# Substitutions in a minibinder against an OsmC family protein

The starting design is an 84-residue minibinder that rests its second and third helices against a largely helical, lysine-rich surface of an OsmC family protein from *Calidifontibacillus erzurumensis*.

Target sequence: MKFTFEGHHMIGKLDHGDLAISGDKREGFCPYELFVSSLVGCSGILLNKILNKKRLPFKKIELEAVVDNNEEKANQIKKVAIIAYIRTNQSISVEQAEKISRLVVKNCGMIQSVNNSIETSFSIKILE

Starting binder sequence: SRIMREARALKGQVDILRGQAQDVLAQPRTPATEAEIDAAIQALDAIDIRLEQLKKQTSSQSEKRRIEAVEIEAEEVLAPLLMA

Computed backbone of the complex, before any changes:
């Protein structure tokens, strides 16, 4: 990967296109949101894979992240809580959802890369 | 007890699936090995459901801990299959 600075933004030459990165949200993606997006993307893709392999069909998966920062250390990310909302007609018990959540955390490479310095959690809410 | 006899039988099934999973995951990915992986996932999911049922049927904390140990072993076999 190559990154080039062009005035007030950076262009990352990624495999699937150019990525504009900037501290100004009018000029590109903030590094903060890219960092959080990598955790959500990795865990969400893994959740989707697990549900498909378990033959648990769903209508929709939506994820959100709640982030806690340490303002005294340059807004260091201290905690990322990822919440997955699964809209489905399947009967998935609280116990099974918790087991799937643990499988996601244990096997998510991005979470595992940061779990010694950032508190991460992944929870599943089943919606009809 | 009946609960622990069944839990030990499920443990035996997990041990068989562990060997099968190790063998199939060492092979190239083909439609046949994909089918074997899928079948192993379904078998382990069924075992997990049954273990949860057994755990609810006992009030013994010793029995619950032993059943939970089997659940952990099943998860250890299942995870590589899901990631394959």
């Amino acid at each position: 990967m190559k990154f080039t600075f062009e005035g007030h933004h950076m262009i990352g030459k990624l495999d699937h296109g150019d990525l504009a990165i900037s501290g100004d949200k009018r000029e590109g993606f903030c590094p903060y949101e890219l960092f959080v997006s990598s955790l959500v993307g990795c865990s969400g893709i893994l959740l989707n894979k697990i549900l498909n392999k378990k033959r648990l069909p769903f209508k929709k998966i939506e994820l959100e992240a709640v982030v806690d920062n340490n303002e005294e250390k340059a807004n260091q990310i201290k905690k990322v809580a990822i919440i997955a909302y699964i809209r489905t007609n399947q009967s998935i018990s609280v116990e099974q959802a918790e087991k799937i959540s643990r499988l996601v955390v244990k096997n998510c490479g991005m979470i595992q890369s940061v779990n010694n310095s950032i508190e991460t959690s992944f929870s599943i809410k089943i919606l009809e | 007890s009946r609960i622990m006899r069944e839990a030990r039988a499920l443990k035996g099934q997990v041990d068989i699936l562990r060997g099968q999973a190790q063998d199939v995951l060492a092979q190239p990915r083909t439609p046949a090995t994909e089918a074997e992986i899928d079948a192993a996932i379904q078998a382990l999911d069924a075992i997990d459901i049954r273990l949860e049922q057994l755990k609810k049927q006992t009030s013994s904390q010793s029995e619950k801990r032993r059943i939970e140990a089997v659940e952990i072993e099943a998860e250890e076999v299942l995870a590589p299959l899901l990631m394959a």

On binder helix 2, I41 lies against target K53, Q42 meets K53 and R55, and D45 forms a salt bridge with K54. The binder's D48 and E52, with E71 from helix 3, pair with target K99. Further along helix 3, E75 touches target L103, L82 covers I50, K53 and K54, and M83 sits against L46, I50 and N107. The backbones of M83 and the terminal A84 hydrogen-bond to target K49.

Every structure, and every gain, loss or tie described here, is computed rather than measured. Each mutant is built on and compared with the baseline, the best design up to that point. All substitutions are in the binder.

## D45Y and E52S

Set D45Y with E52S against the baseline, and the predicted advantage goes to the baseline by a wide margin. The mutant has no reliable placement on the target. Tyrosine and serine cannot keep the salt bridges that D45 and E52 make with target K54 and K99, so lost charge pairing is a plausible cause, though the two effects cannot be separated.

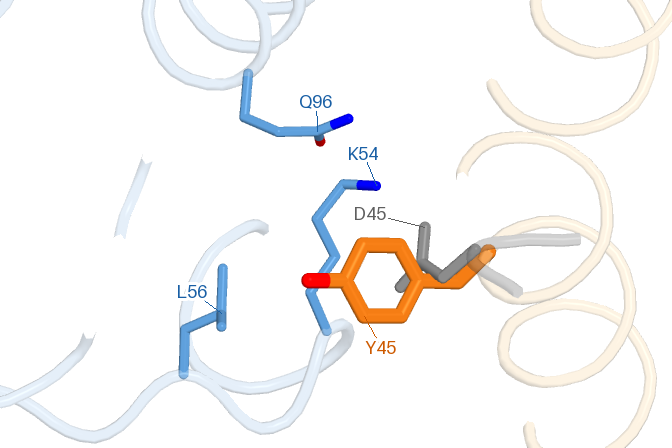
D45Y near target K54, L56 and Q96, with the old side chain in gray, the new one in orange and target residues in blue. These views use one predicted model apiece and draw its polar contacts as dashes; only those that persist from model to model count as bonds in the text.

## E71Q, A79D, L82P and A84M

For the E71Q, A79D, L82P and A84M mutant, predicted affinity falls steeply, and no dependable complex emerges. Glutamine removes a charge facing target K99, aspartate adds one near L103 and N107, and methionine enlarges the terminal residue. L82P is a natural suspect, since proline both removes the leucine covering target I50, K53 and K54 and tends to disrupt a helix.

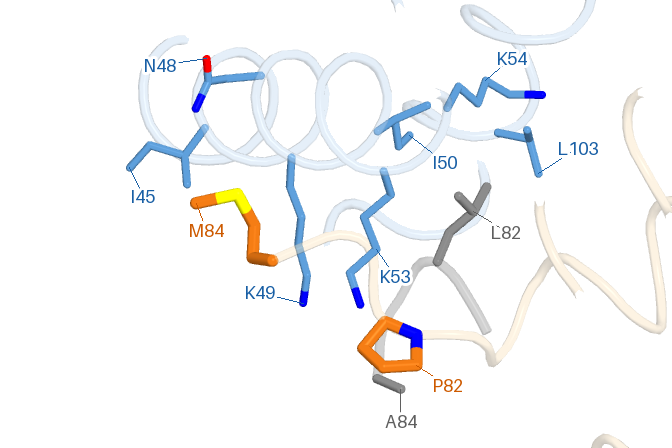
L82P and A84M laid onto the baseline pose, near target K49, I50, K53, K54 and L103.

## E36R, D38S, S62R and E71L

Think of E36R, D38S, S62R and E71L together as a large predicted downgrade. The binder's position becomes uncertain. In the baseline, E36 and S62 make no lasting contact, D38 grazes target R55, and E71 pairs with K99. All four substitutions make the binder more positive, which may suit this lysine-rich surface poorly.

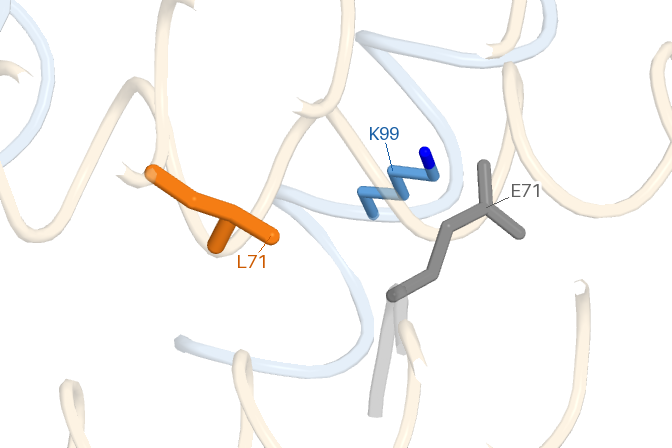
E71L laid onto the baseline pose, beside target K99.

## I41Q and A84L

Between the I41Q and A84L mutant and the baseline, modelled binding strongly favors the baseline, and the mutant finds no settled pose. Glutamine replaces the isoleucine lying against target K53, whose long hydrocarbon stem can offer a nonpolar surface. A84 binds target K49 through its backbone, so leucine adds bulk without an obvious benefit. Either change could be responsible.

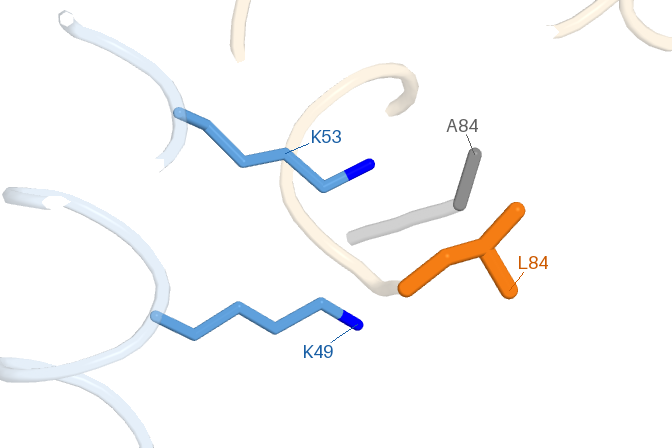
A84L laid onto the baseline pose, near target K49 and K53.

## E75Y and M83Q

With E75Y and M83Q, predicted affinity declines. Y75 keeps the contact with target L103 and also leans on K99. Q83 retains the backbone hydrogen bond to target K49 and gains one to N107, but loses methionine's contacts with L46 and I50. The new interactions apparently do not make up for uncovering this hydrophobic patch, although the tyrosine may carry a cost of its own.

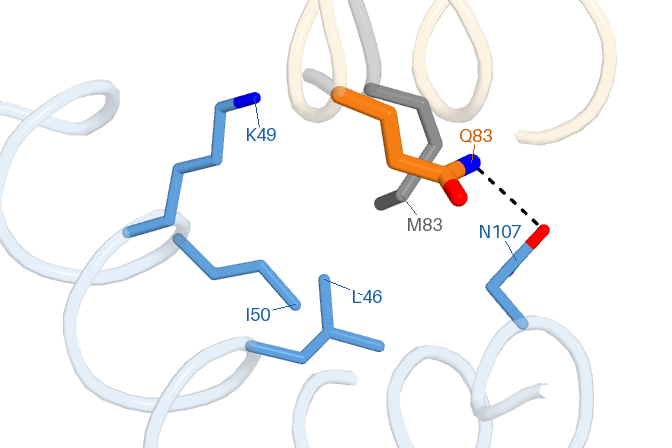
M83Q among target L46, K49, I50 and N107.

## I41L, E71D and L82A

The combination of I41L, E71D and L82A amounts to a major setback for predicted binding, with no trustworthy pose. Leucine reshapes the side chain against target K53, and aspartate shortens the reach toward K99. Alanine is the most drastic change, removing most of the side chain that covers target I50, K53 and K54, and it may leave a gap there.

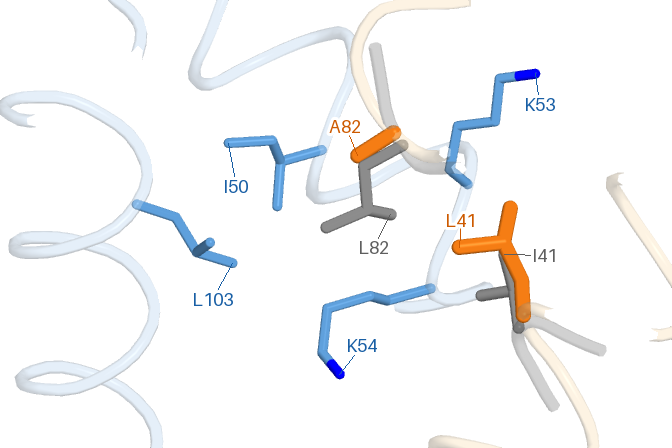
L82A and I41L near target I50, K53, K54 and L103.

## I41L, L78N and L82E

When I41L, L78N and L82E are compared with the baseline, the baseline is far ahead in predicted binding. The mutant cannot be placed reliably. Binder L78 only brushes target K54, whereas L82 lies against I50, K53 and K54. Glutamate might seem a good partner for the lysines, but it would also put a charge against nonpolar I50. The recurring I41L remains a possible contributor.

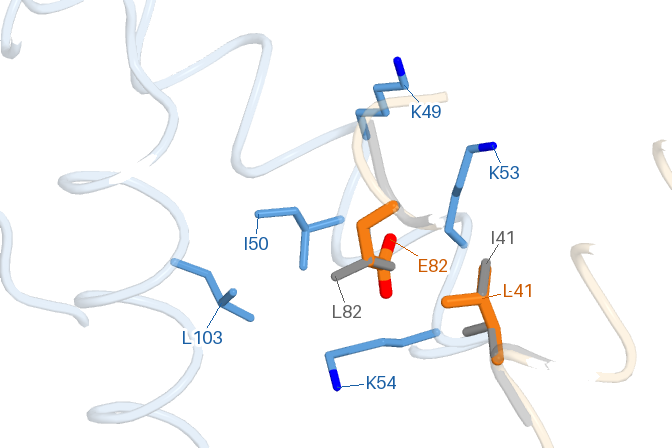
L82E and I41L laid onto the baseline pose, near target K49, I50, K53, K54 and L103.

## E52S and A79E

For the E52S and A79E mutant, predicted affinity improves. A79 hardly reaches target L103 and N107, whereas E79 lies along L103, K106 and N107, forming a salt bridge with K106 and a hydrogen bond with N107. Glutamate seems to offer both the length and the charge this spot can use.

S52 trades the salt bridge with target K99 for a hydrogen bond to E95. That target glutamate also gains binder K55 as a partner, while the like-charged binder E71 comes close to it. The contacts point to A79E as the likelier source of the gain, and both substitutions enter the baseline.

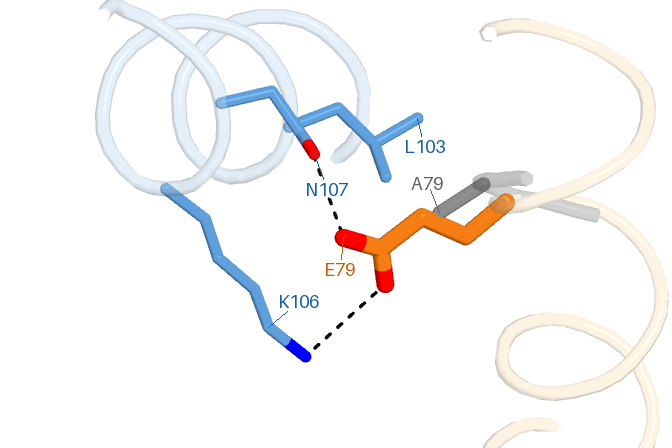
A79E beside target L103, K106 and N107.

## D45N, E79K and M83V

Taken together, D45N, E79K and M83V are a large predicted downgrade. N45 loses the salt bridge and only skims target K54. K79 still touches target L103 but no longer engages K106 or N107. V83 keeps hydrophobic contact with target L46 and I50 and adds L103, yet the backbone bond to K49 disappears. Elsewhere, binder D38 pairs with target R55, while D48 loses its bridge to K99 and binder K55 its bridge to E95. Weaker charge complementarity is a reasonable explanation.

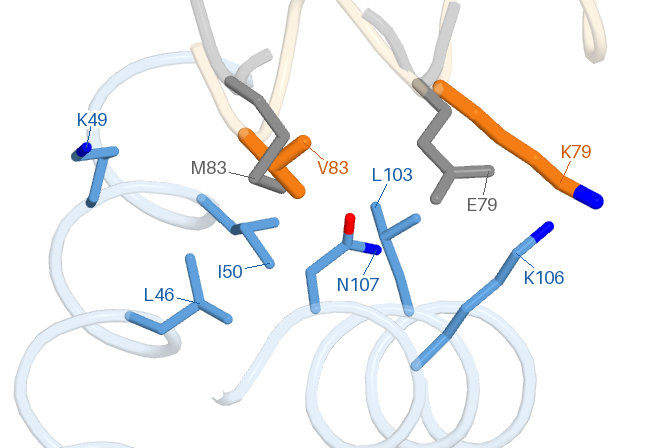
M83V and E79K near target L46, K49, I50, L103, K106 and N107.

## D45L, D48Q and S52K

Weighing D45L, D48Q and S52K against the baseline gives the predicted advantage to the baseline. L45 rests on target K54 without pairing with its charge, and Q48 makes only slight contact with K99. Binder E71 loses its bridge to K99 as well. K52 pairs with target E95 as binder K55 lets go of it, and D38 pairs with target R55, but these new bridges seem insufficient to replace those with the lysines.

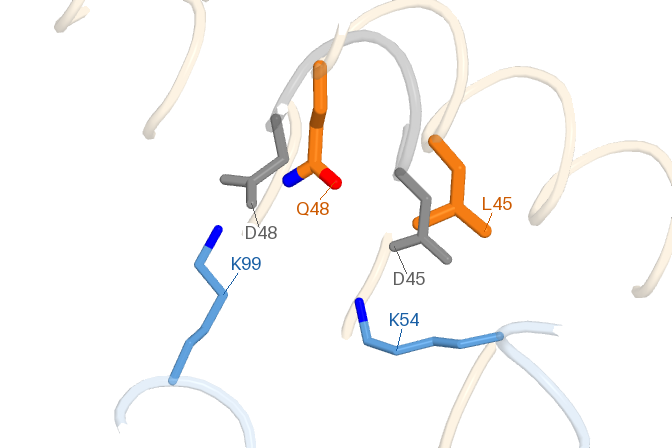
D45L and D48Q beside target K54 and K99.

## Q13R, D38A, S52E and Q53E

With Q13R, D38A, S52E and Q53E, the computed affinity rises, and all four are carried forward. Restoring E52 recovers the salt bridge to target K99 in place of the hydrogen bond to E95. Binder K55 loses its pairing with E95, but E71 also moves away from that like charge. Binder I41 now reaches target K54, and Q42 shifts its hydrogen bond from the backbone of K53 to that of K54.

Binder positions 13 and 53 make no persistent contact before or after, and position 38 still just grazes target R55. S52E offers the most direct explanation, though it is not tested alone.

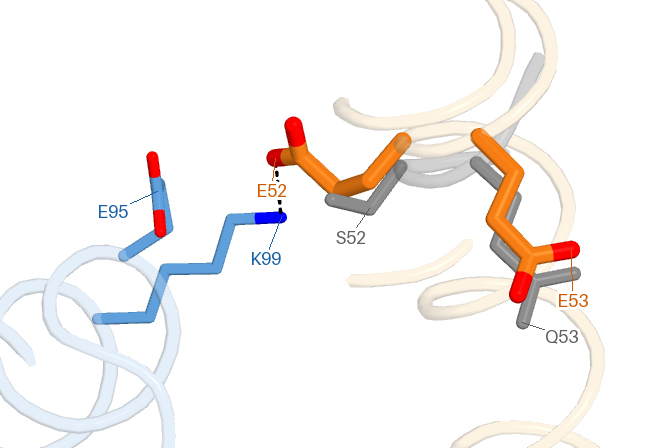
S52E and Q53E, with target E95 and K99.

## I41K and K56Q

Consider I41K with K56Q a severe downgrade to predicted binding. No convincing pose remains. Binder K56 only brushes target E95, but I41 lies against both K53 and K54. A lysine there would replace a nonpolar contact with a positive charge beside two others, making it the likelier cause.

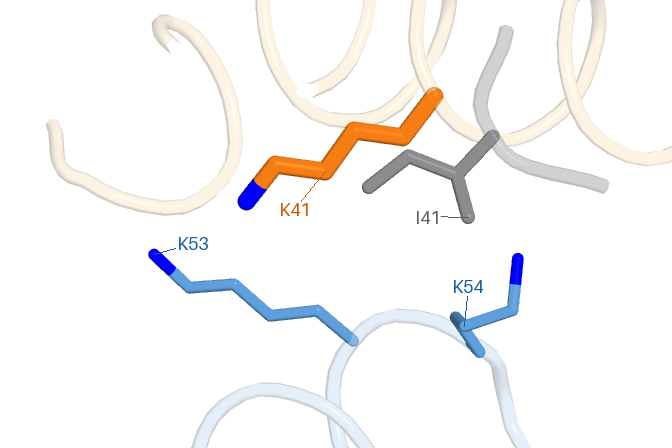
I41K beside target K53 and K54.

## Q61P and A74I

The comparison of Q61P and A74I with the baseline ends in a near tie for predicted binding, and the baseline is kept. Neither helix 3 position holds a steady contact with the target before or after, which fits the result. Binder E75, which in this baseline pairs with target K99, switches to R102.

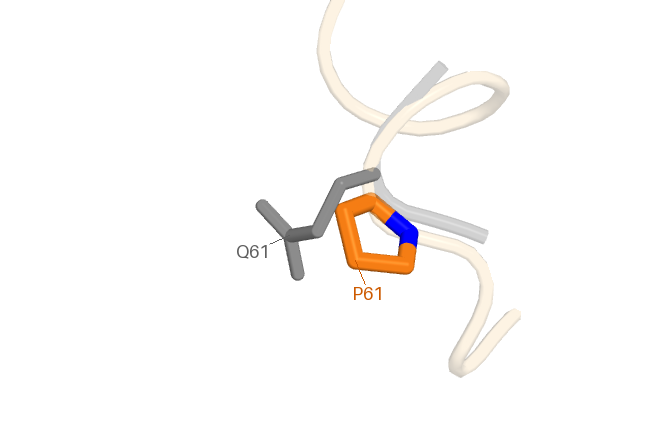
Q61P, with no target residue close enough to be drawn.

## I3T, P31Q and E71L

For the I3T, P31Q and E71L mutant, modelled affinity improves, and it becomes the baseline. Binder positions 3 and 31 have no lasting target contact in either form. L71 gives up the salt bridge and only brushes target K99, while binder K56 gains a bridge to E95. The contacts do not clearly explain the gain. They do suggest that E71 is dispensable while D48, E52 and E75 pair with K99, and that E71L need not have caused the earlier loss alongside E36R, D38S and S62R.

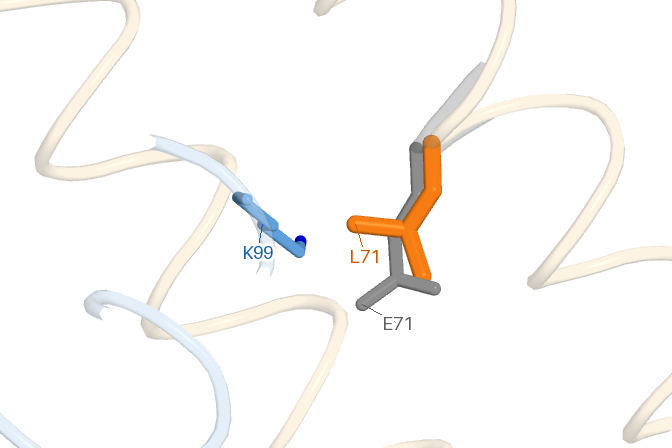
E71L beside target K99.

## D45S, Q61P and E79A

As a set, D45S, Q61P and E79A are a large step down in predicted binding. S45 keeps only a hydrogen bond to target K54 in place of a salt bridge. A79 loses the interactions with target K106 and N107 and scarcely reaches L103. The backbone bond to target K53 passes from binder L81 to L82. Since P61 makes no steady contact and was tolerated alongside A74I, the missing carboxylates are the probable cause.

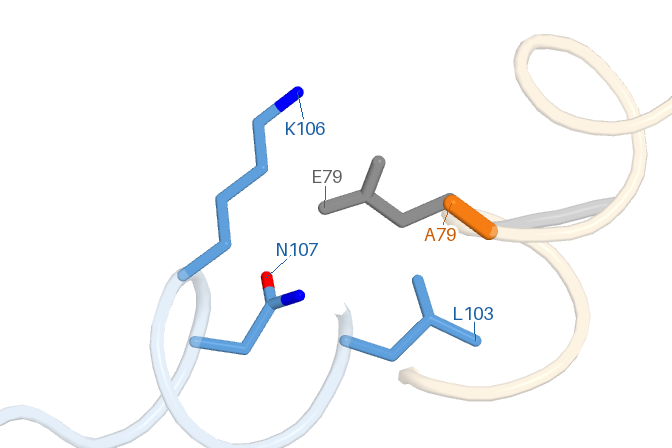
E79A near target L103, K106 and N107.

## E75T, L78F and L82F

Against E75T, L78F and L82F, the baseline holds a wide predicted advantage, and the mutant has no well-defined pose. Threonine removes a salt bridge to target K99. The phenylalanines replace leucines that graze (L78) or rest against (L82) target K54. Their rigid rings may crowd this region, so hydrophobicity alone may not be enough.

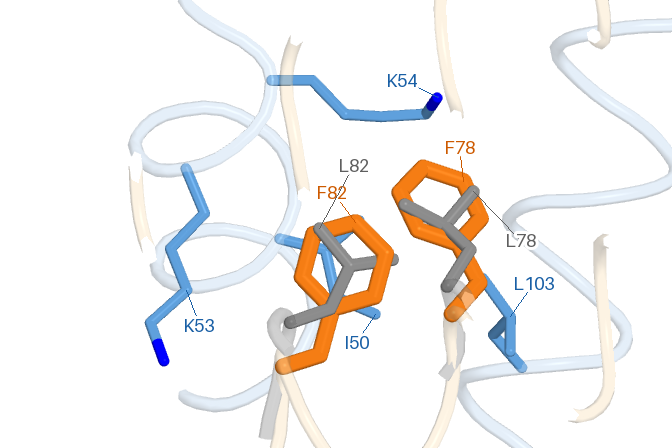
L82F and L78F near target I50, K53, K54 and L103.

## The resulting design

The best design overall is the one obtained with I3T, P31Q and E71L. It also carries Q13R, D38A, Q53E and A79E, with position 52 returned to glutamate. Its predicted binding is far better than that of the start, and its interface is modelled with confidence.

Final binder sequence: SRTMREARALKGRVDILRGQAQDVLAQPRTQATEAEIAAAIQALDAIDIRLEELKKQTSSQSEKRRIEAVLIEAEEVLEPLLMA

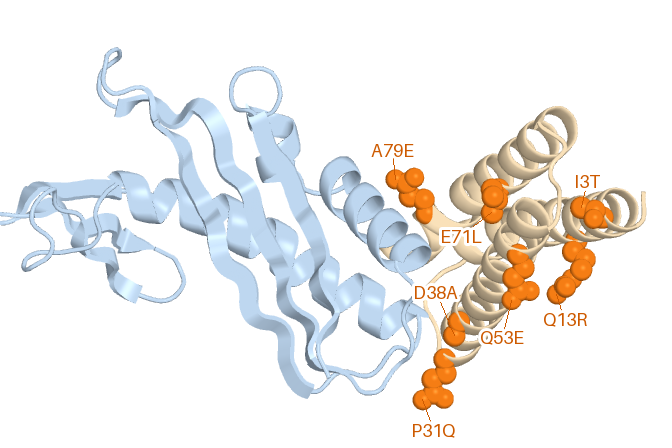
The final complex, with the target in pale blue, the binder in pale orange and side chains that differ from the start as orange spheres.

## What the target wants from a binder

The predictions favor acidic side chains facing the target's lysines. Binder D45 pairs with K54, while D48, E52 and E75 gather around K99, and E79 reaches K106 and N107 across L103. Not every acid is needed, since position 71 accepts leucine. The target's E95 takes a basic partner, supplied by binder K56.

The predictions also favor keeping the aliphatic contacts: binder I41 against target K53 and K54, L82 against K54, and a hydrophobic residue at 83, preferably methionine, over L46 and I50. The backbone of the binder's last few residues adds hydrogen bonds to target K49 and K53.

The changes to avoid are removing the carboxylate at binder position 45 or 79, placing a polar residue at 83, enlarging A84, and replacing I41 or L82, even with another nonpolar residue. Every mutant containing one of these has weaker predicted binding, although each also carries other substitutions, so the preferences are inferred from recurring patterns.